# Designing a minibinder against a tautomerase/MIF protein

The target was a tautomerase/MIF protein from the fungal family Mytilinidiaceae, and the sequence used may represent just one domain of it.

Target sequence: MANPQSHISARSFEPTPRLLASALATGPAVETAKAIRPAYIPIHIDFRAVEQDYDEFCKQNQKLLQETLGRPAIILHKYTLLLQSGIFRLDSRTVMVGAVVLHKTDDLNSVIEGESGKKDLVWGEVGMVHFIPGNSSITSVGKGSVVCFIVFYGNVP

Starting binder, 63 residues: MSKYPKVKVKDENGKPYDRYELEEGIILLIAEDSNLVIAEFPFGVTIERNLTDEQLKELRKYL

Backbone model:
Amino acid sequence: MANPQSHISARSFEPTPRLLASALATGPAVETAKAIRPAYIPIHIDFRAVEQDYDEFCKQNQKLLQETLGRPAIILHKYTLLLQSGIFRLDSRTVMVGAVVLHKTDDLNSVIEGESGKKDLVWGEVGMVHFIPGNSSITSVGKGSVVCFIVFYGNVP
Amino acid sequence: MSKYPKVKVKDENGKPYDRYELEEGIILLIAEDSNLVIAEFPFGVTIERNLTDEQLKELRKYL
């Protein structure tokens, strides 16, 4: 009851110019990779520029990131994933994810449901950063897709 | 021929799946009696979808 951070909802942010540029640069490779790859298998392209620019985005927004995390965290893993209709679930082992939009189509509507209730998730344009709390799910409907570079944050051991 | 070994399993309710162990610790479960597919990632993340017949056919080609 005394920890208001347990009620953190998803938050979305515009990219820095660098992150926008590096995310846009992945477009052709992501489009090729998603055309030949099932949604459940991570896309393996060179995302180091996106990763570096995401890290710089986090430095420039350090106070906001720490307010959203609400506790110390470590990076568990990083994936570039194709998200489509269906359910993307995070249990309590994940504190938060940071998702950078690399590519999207129309006709995908997403809703986050977590401890603070339901909220529409508007994926926005390429480069947008979404912080999504753990112990929640994203339900998506439609024929479209979104590809995100996703950093998973977990509890310190 | 087959890139990933298929293992038959059941969930806690007895529902049967084909189980594949992919790279990076990802577990893929394909329901036997429907087009439901579940991907389990390490650290408590899952993705689940009901695929079209075409999508499922393409997924099985990959496996």

The site combined an exposed strand edge around target I87 to D91, a largely hydrophobic surface including target Y79, L81, F88 and F152, and a loop containing target P38, Y40 and I41. The starting binder paired its fifth strand with that edge through the backbones of G44, T46 and E48, while its sheet and helix met the loop.

All structures and binding effects described here were computational predictions, not measurements. Each trial modified the incumbent, the best design so far, and was compared with it. Residues belong to the binder unless labelled as the target's.

## The sheet and loops near target Y40

Trial 1 introduced L28F+A39L+R49L, and predicted affinity fell. All three original side chains had rested against target Y40. F28 moved to target I41, L39 only grazed the tyrosine, and V37 lost contact with it. L49 stayed on the ring but could not reproduce arginine's hydrogen bonds to target Q84 and S85. Either crowding or the loss of polar contacts could have been responsible.

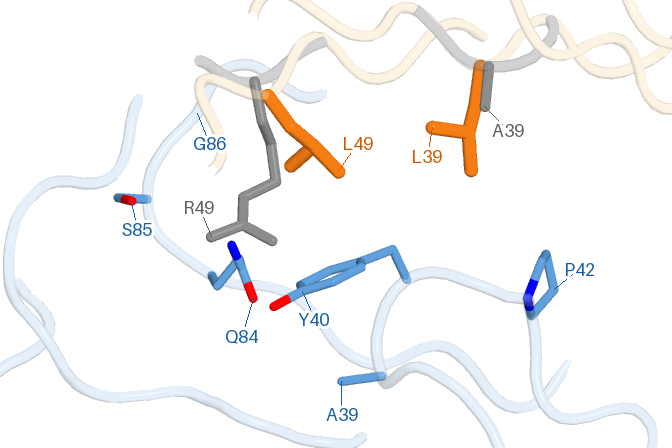
R49L and A39L near target Y40, Q84 and S85, with old side chains gray, new ones orange and target residues blue. Dashes in these pictures mark polar contacts in a single prediction; a bond that most other predictions lack is treated as absent in the text.

In trial 2, L22M+E24D+L51F was predicted to be neutral. M22 made fuller contact with target I41, and F51 lay against target Y40 as leucine had. The shorter D24 gave up the hydrogen bond to target H44 but met target Y79, forming a backbone hydrogen bond there. These exchanges may have balanced, and the starting design remained the incumbent.

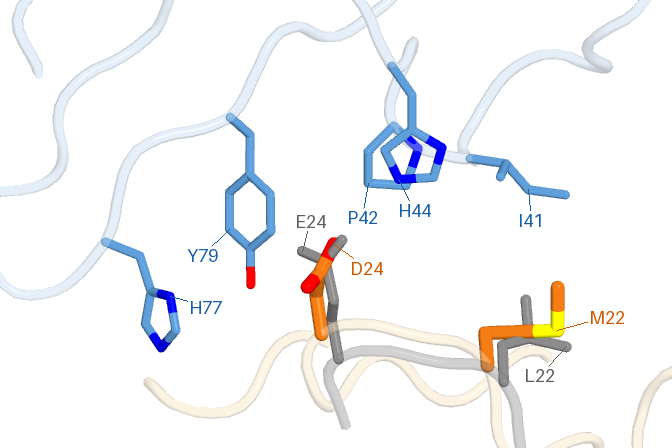
E24D and L22M beside target I41, H44 and Y79.

## The loop at position 43 and the neighbouring strands

Trial 3 made the single replacement F43G, and predicted affinity rose. Phenylalanine had touched target L76, H77, Y79 and F152. Glycine gave up those contacts and instead hydrogen-bonded through its backbone to target T94, while F41 reached target F152 and I26 reached target Y79. Removing the ring probably let the loop settle closer and extend the backbone pairing. F43G was carried forward.

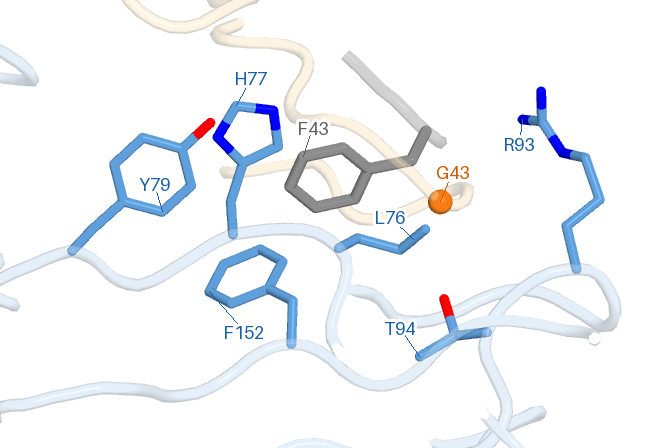
F43G among target L76, H77, Y79, T94 and F152.

With E24Y+V37Y+G43L in trial 4, predicted affinity fell sharply. L43 touched target L76 and H77 but lost the bond to the backbone of target T94, and F41 left target F152, partly undoing the previous rearrangement. Y24 hydrogen-bonded to target H44 and Y37 to the backbone of target Y40, yet L28 and A39 lost that tyrosine. Added bulk may have displaced existing contacts in both regions.

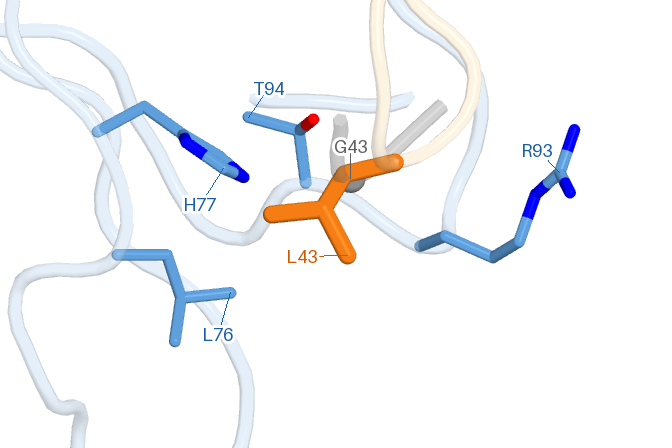
G43L near target L76, H77 and T94.

Trial 5, G43D+T46E+I47F, was predicted to be deleterious. D43 traded the bonds to target T94 for contact with target L76 and a hydrogen bond to target H77, and F41 again left target F152. E46 preserved the backbone pairing with target R89, while F47 spread onto target L83, G86 and I87. The disturbed loop was a plausible cause, though it was not tested separately.

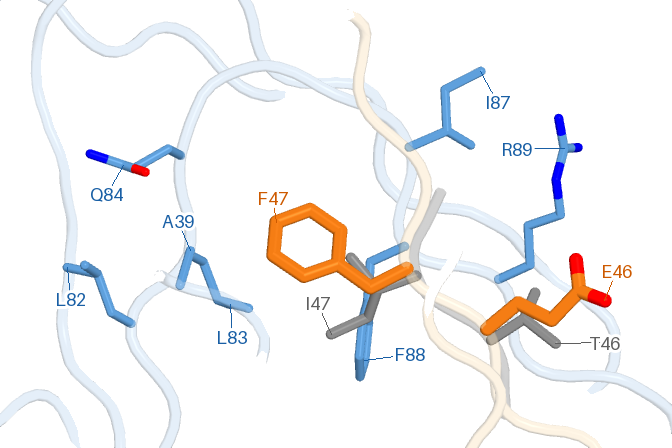
I47F and T46E beside target L83, I87, F88 and R89.

Predicted affinity dropped steeply in trial 6, with G43A+E48D+Y62W. A43 kept the bonds to target T94, D48 kept its backbone pairing and its salt bridge to target R89, and W62 still covered target P38 and I41. Side-chain contact between position 48 and target I87 disappeared, as did contacts from V37 and L59 to the target's loop. These modest changes did not readily explain so large a fall.

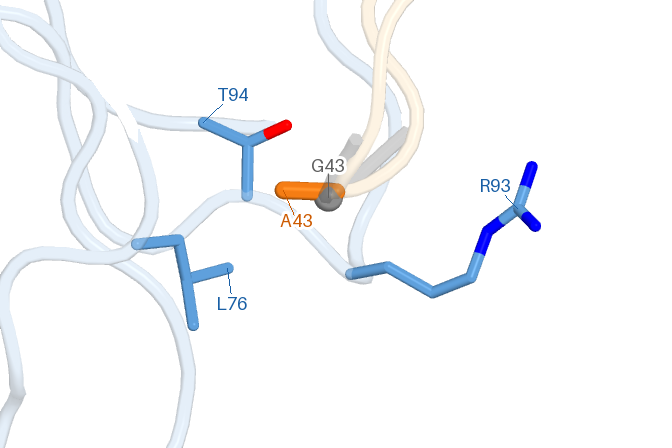
G43A near target L76, R93 and T94.

Trial 7 combined G43K+E48D+R49K and was predicted to be strongly deleterious. The variant could not be placed reliably on the target, so its contacts were unknown. The replacements put a long side chain in the loop by target T94, shortened the acid facing target R89, and removed the guanidinium group near target Q84 and S85. Preserving the charges at 48 and 49 was not enough in this combination.

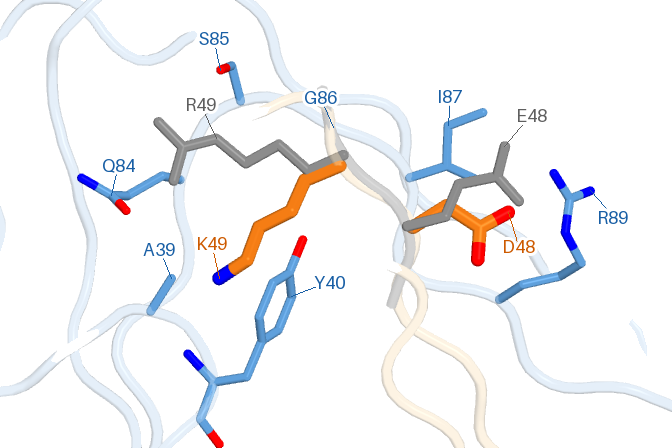
R49K and E48D, with the variant laid onto the earlier design's pose, near target Y40, Q84, S85 and R89.

For F41Y in trial 8, predicted affinity held steady. Tyrosine retained the contacts with target Y79, L81 and F152 and added a hydrogen bond to the backbone of target Y40. The shared aromatic ring probably did the useful work, with the new bond perhaps only repaying the cost of taking a hydroxyl out of water. The incumbent kept F41.

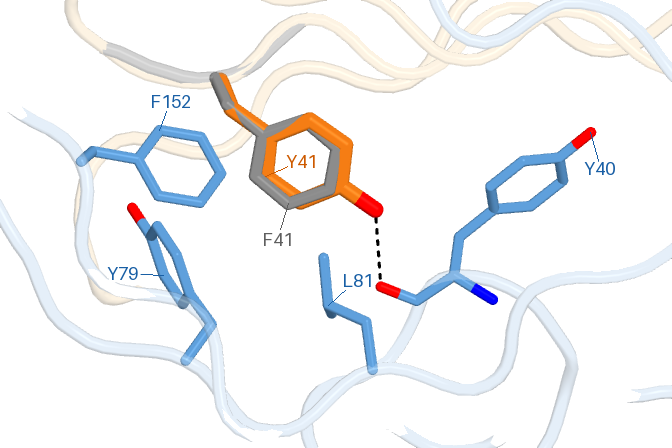
F41Y among target Y40, Y79, L81 and F152.

## The strand edge, the helix and the periphery

Trial 9 tested E24K+E48R+E58R, and predicted affinity fell a long way. K24 maintained the contacts with target Y79, and R58 gained hydrogen bonds to the backbone of target A35 and I36. R48 still paired with the backbone of target I87, but the salt bridge was gone and a positive charge now stood near target R89. Repulsion there was a reasonable suspect, although three charges had been reversed together.

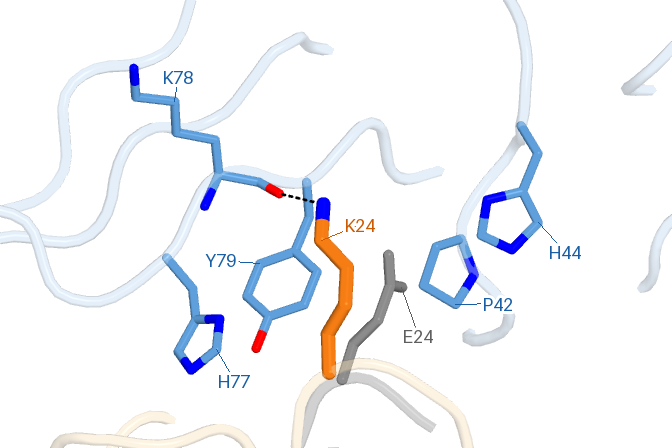
E24K beside target H44, K78 and Y79.

The trial 10 combination, E48L+R49L+L59F, was predicted to be highly deleterious. L48 lost the salt bridge to target R89, and L49 lost the hydrogen bonds to target Y40, Q84 and S85. F59 touched target P38 and I41 as leucine had, while L28 and V37 came away from target Y40. Leucines seemed poorly suited to this polar end of the strand edge.

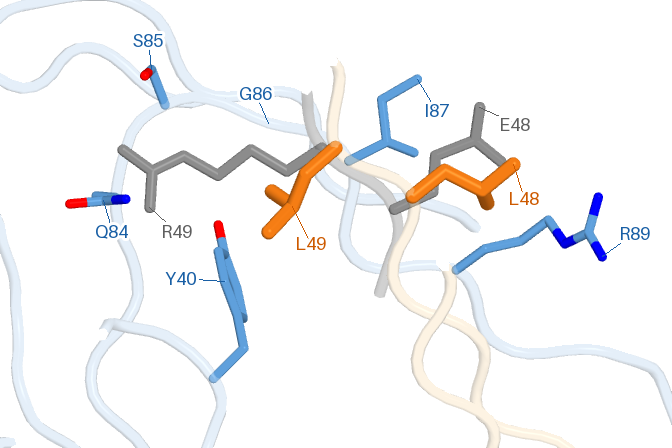
R49L and E48L near target Y40, Q84, S85 and R89.

K8P, in trial 11, left predicted affinity essentially unchanged. Neither lysine nor proline at this position in the first strand made lasting contact with the target. L59 lost its contact with target I41 at no evident cost, and the replacement was not kept.

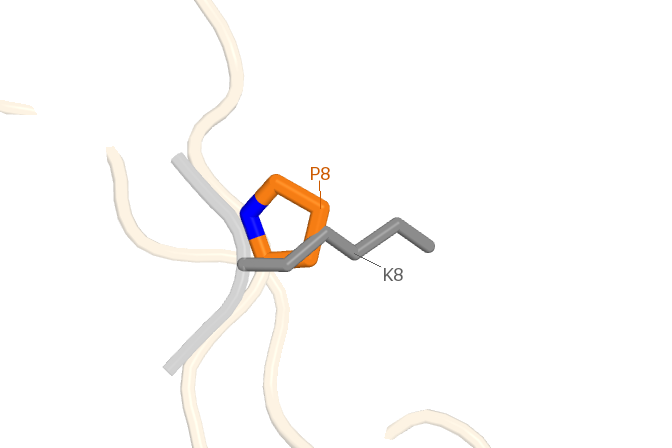
K8P, with no target residue close enough to be drawn.

In trial 12, I26K+E48L+L59M lowered predicted affinity greatly. The binder shifted on the target, and L48 lay against target Y40, without the salt bridge to target R89 or the backbone bond to target I87. K26 exchanged contact with target Y79 for a hydrogen bond to target H44, and M59 moved from target I41 to target A39. Disrupted strand pairing may have outweighed the new contacts.

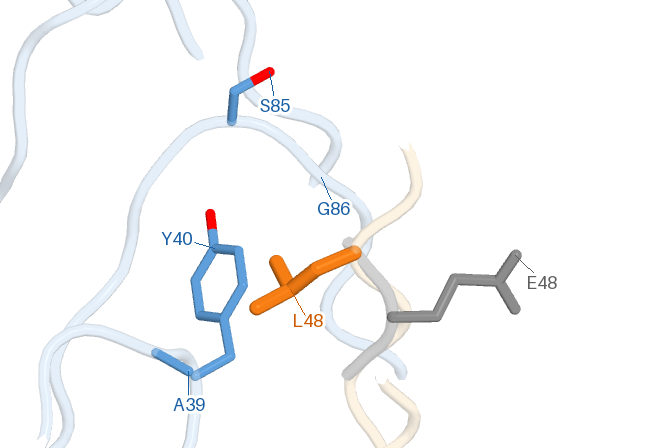
E48L near target A39, Y40, S85 and G86, with the old binder laid onto the new pose.

## The surroundings of target Y40 and R89

Trial 13 brought Y17W+L28I+L51N, and predicted affinity rose. Position 17 stayed clear of the target, and I28 maintained contact with target Y40. N51 replaced a nonpolar contact with a hydrogen bond to that tyrosine, which L59 now also touched, although V37 and R49 lost their backbone hydrogen bonds with it. A polar partner may have suited the tyrosine, whose ring carries a hydroxyl, but no replacement was isolated. All three entered the incumbent.

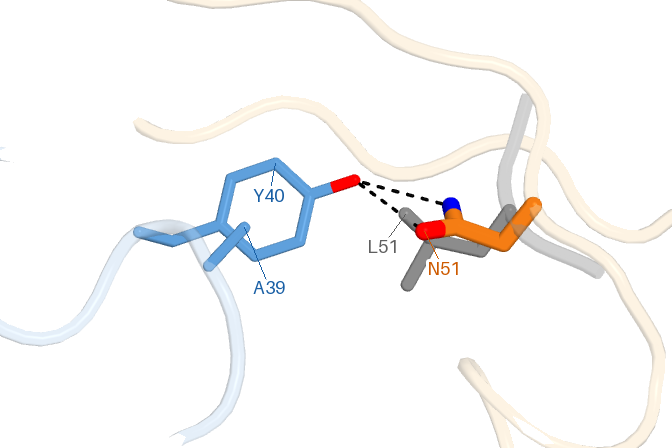
L51N beside target A39 and Y40.

On its own, T46S was predicted to be neutral in trial 14. Serine made the same backbone hydrogen bond to target R89 as threonine. Because that bond did not involve the side chain, threonine's methyl group was apparently dispensable. The incumbent was unchanged.

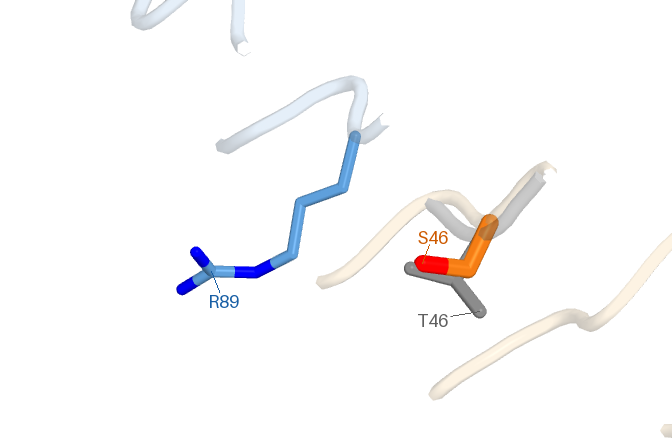
T46S beside target R89.

Trial 15 joined M1H+T46S+Q55E and was predicted to be beneficial. S46 again preserved the pairing with target R89, positions 1 and 55 had no persistent target contacts, and R49 lost its hydrogen bond to target Q84. The contacts did not explain the gain. Since T46S alone had been neutral, the other replacements or the combination presumably mattered, and all three were carried forward.

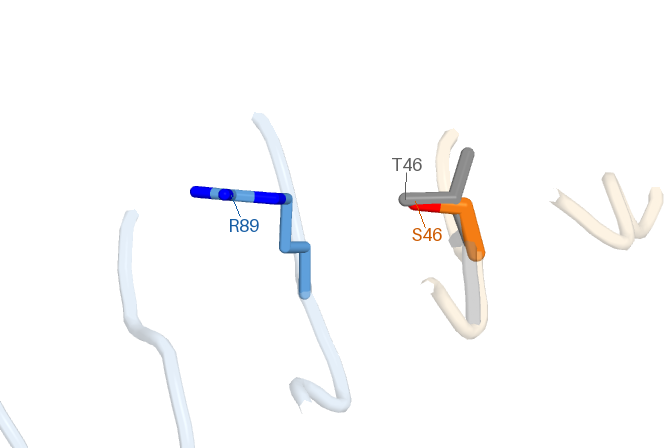
T46S, as part of the combined variant, beside target R89.

With V37M alone in trial 16, predicted affinity fell markedly. Methionine still touched target Y40, but I28 and A39 no longer did, and E24 lost its hydrogen bond to target H44. The longer side chain probably kept its neighbours off the ring. A39 and position 28 had lost the same contact in the variant containing V37Y, supporting a preference for a compact residue here.

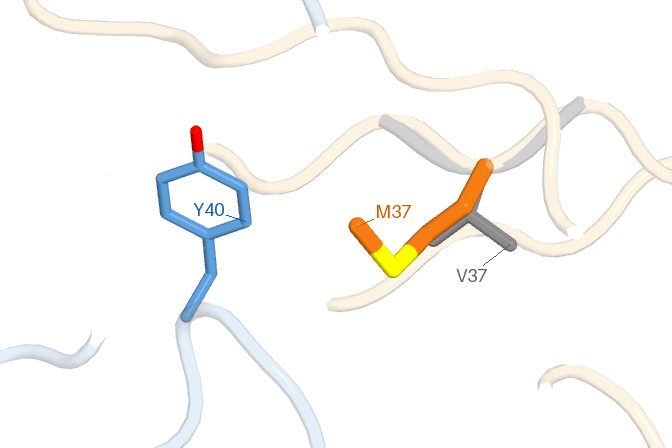
V37M against target Y40.

## The loops by target Y79 and the opposite flank

Trial 17, E24N+A39S+P42A, was predicted to be deleterious. N24 lost the contacts with target H44 and Y79. A42 made a backbone hydrogen bond to target H77 but lacked proline's contact with target Y79, which I26 also left. S39 added a hydrogen bond to the backbone of target Y40, while I28 lost that residue. The reduced covering of target Y79 may have contributed to the fall.

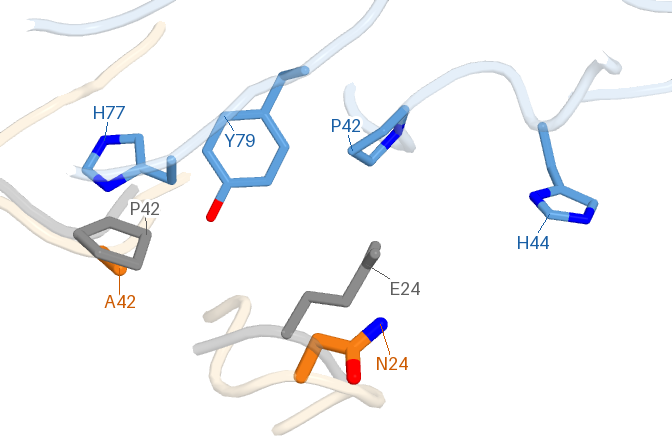
P42A and E24N near target H44, H77 and Y79.

Predicted affinity was about the same with L59I in trial 18. Isoleucine met target P38 and Y40 just as leucine had, and R49 gained a hydrogen bond to target S85. This helix position seemed to accept either branching pattern, and L59 was retained.

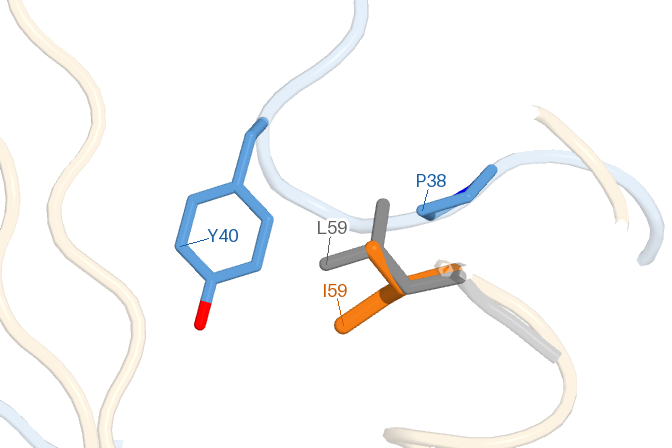
L59I beside target P38 and Y40.

In trial 19, E24K+P42K+R49N brought a large fall in predicted affinity. K24 lost its hydrogen bonds and only brushed target Y79, while K42 touched target H77 alone. N49 hydrogen-bonded to target Y40 and the backbone of target S85 but no longer reached target Q84 or G86. Both flanks had thinned, so the loss could not be assigned to one replacement.

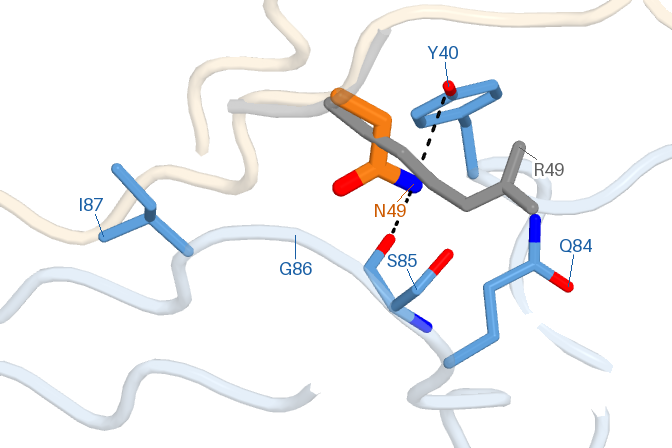
R49N near target Y40, Q84, S85 and G86.

## The interface as a whole

The best design was the incumbent from trial 15, carrying M1H+Y17W+L28I+F43G+T46S+L51N+Q55E. Its predicted affinity was far above that of the start, and its interface was modelled with confidence.

Best design: HSKYPKVKVKDENGKPWDRYELEEGIIILIAEDSNLVIAEFPGGVSIERNNTDEELKELRKYL

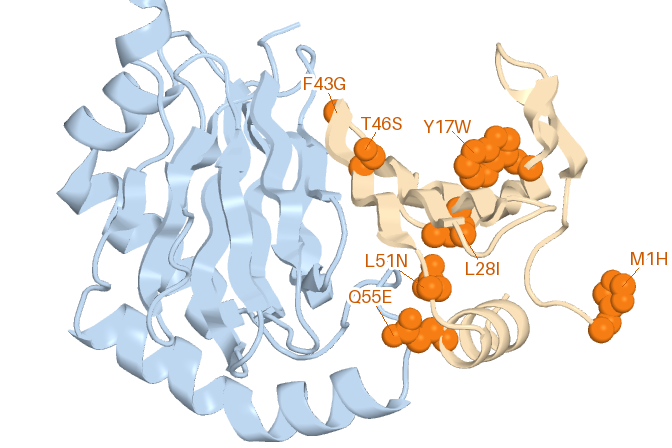
The whole final complex, with the target pale blue, the binder pale orange and side chains that differ from the start as orange spheres.

The predictions favored a binder that paired G44, S46 and E48 with the backbones of target D91, R89 and I87. Glycine at 43 extended that pairing to target T94 and was the only replacement shown to be beneficial alone. Position 46 accepted serine or threonine. Glutamate at 48, facing target R89, and arginine at 49, reaching target Q84 to G86, appeared worth preserving: every variant that changed either had lower predicted affinity, although each carried other replacements too.

Beside the strand, the predictions favored an aromatic ring at 41 against target Y79, L81 and F152. V45 and I47 covered target F88, while E24, I26 and P42 surrounded target Y79. Target Y40 appeared to want compact nonpolar neighbours at 28, 37 and 39, and it accommodated a hydrogen-bonding asparagine at 51. From the helix, leucine or isoleucine at 59 and tyrosine at 62 covered target P38.

The predictions argued most directly against phenylalanine at 43 and methionine at 37, and more tentatively against other added bulk at those positions, leucines at 48 and 49, or positive charge at 48. New hydrogen bonds and larger side chains did not reliably raise predicted affinity, especially when neighbouring residues lost their contacts.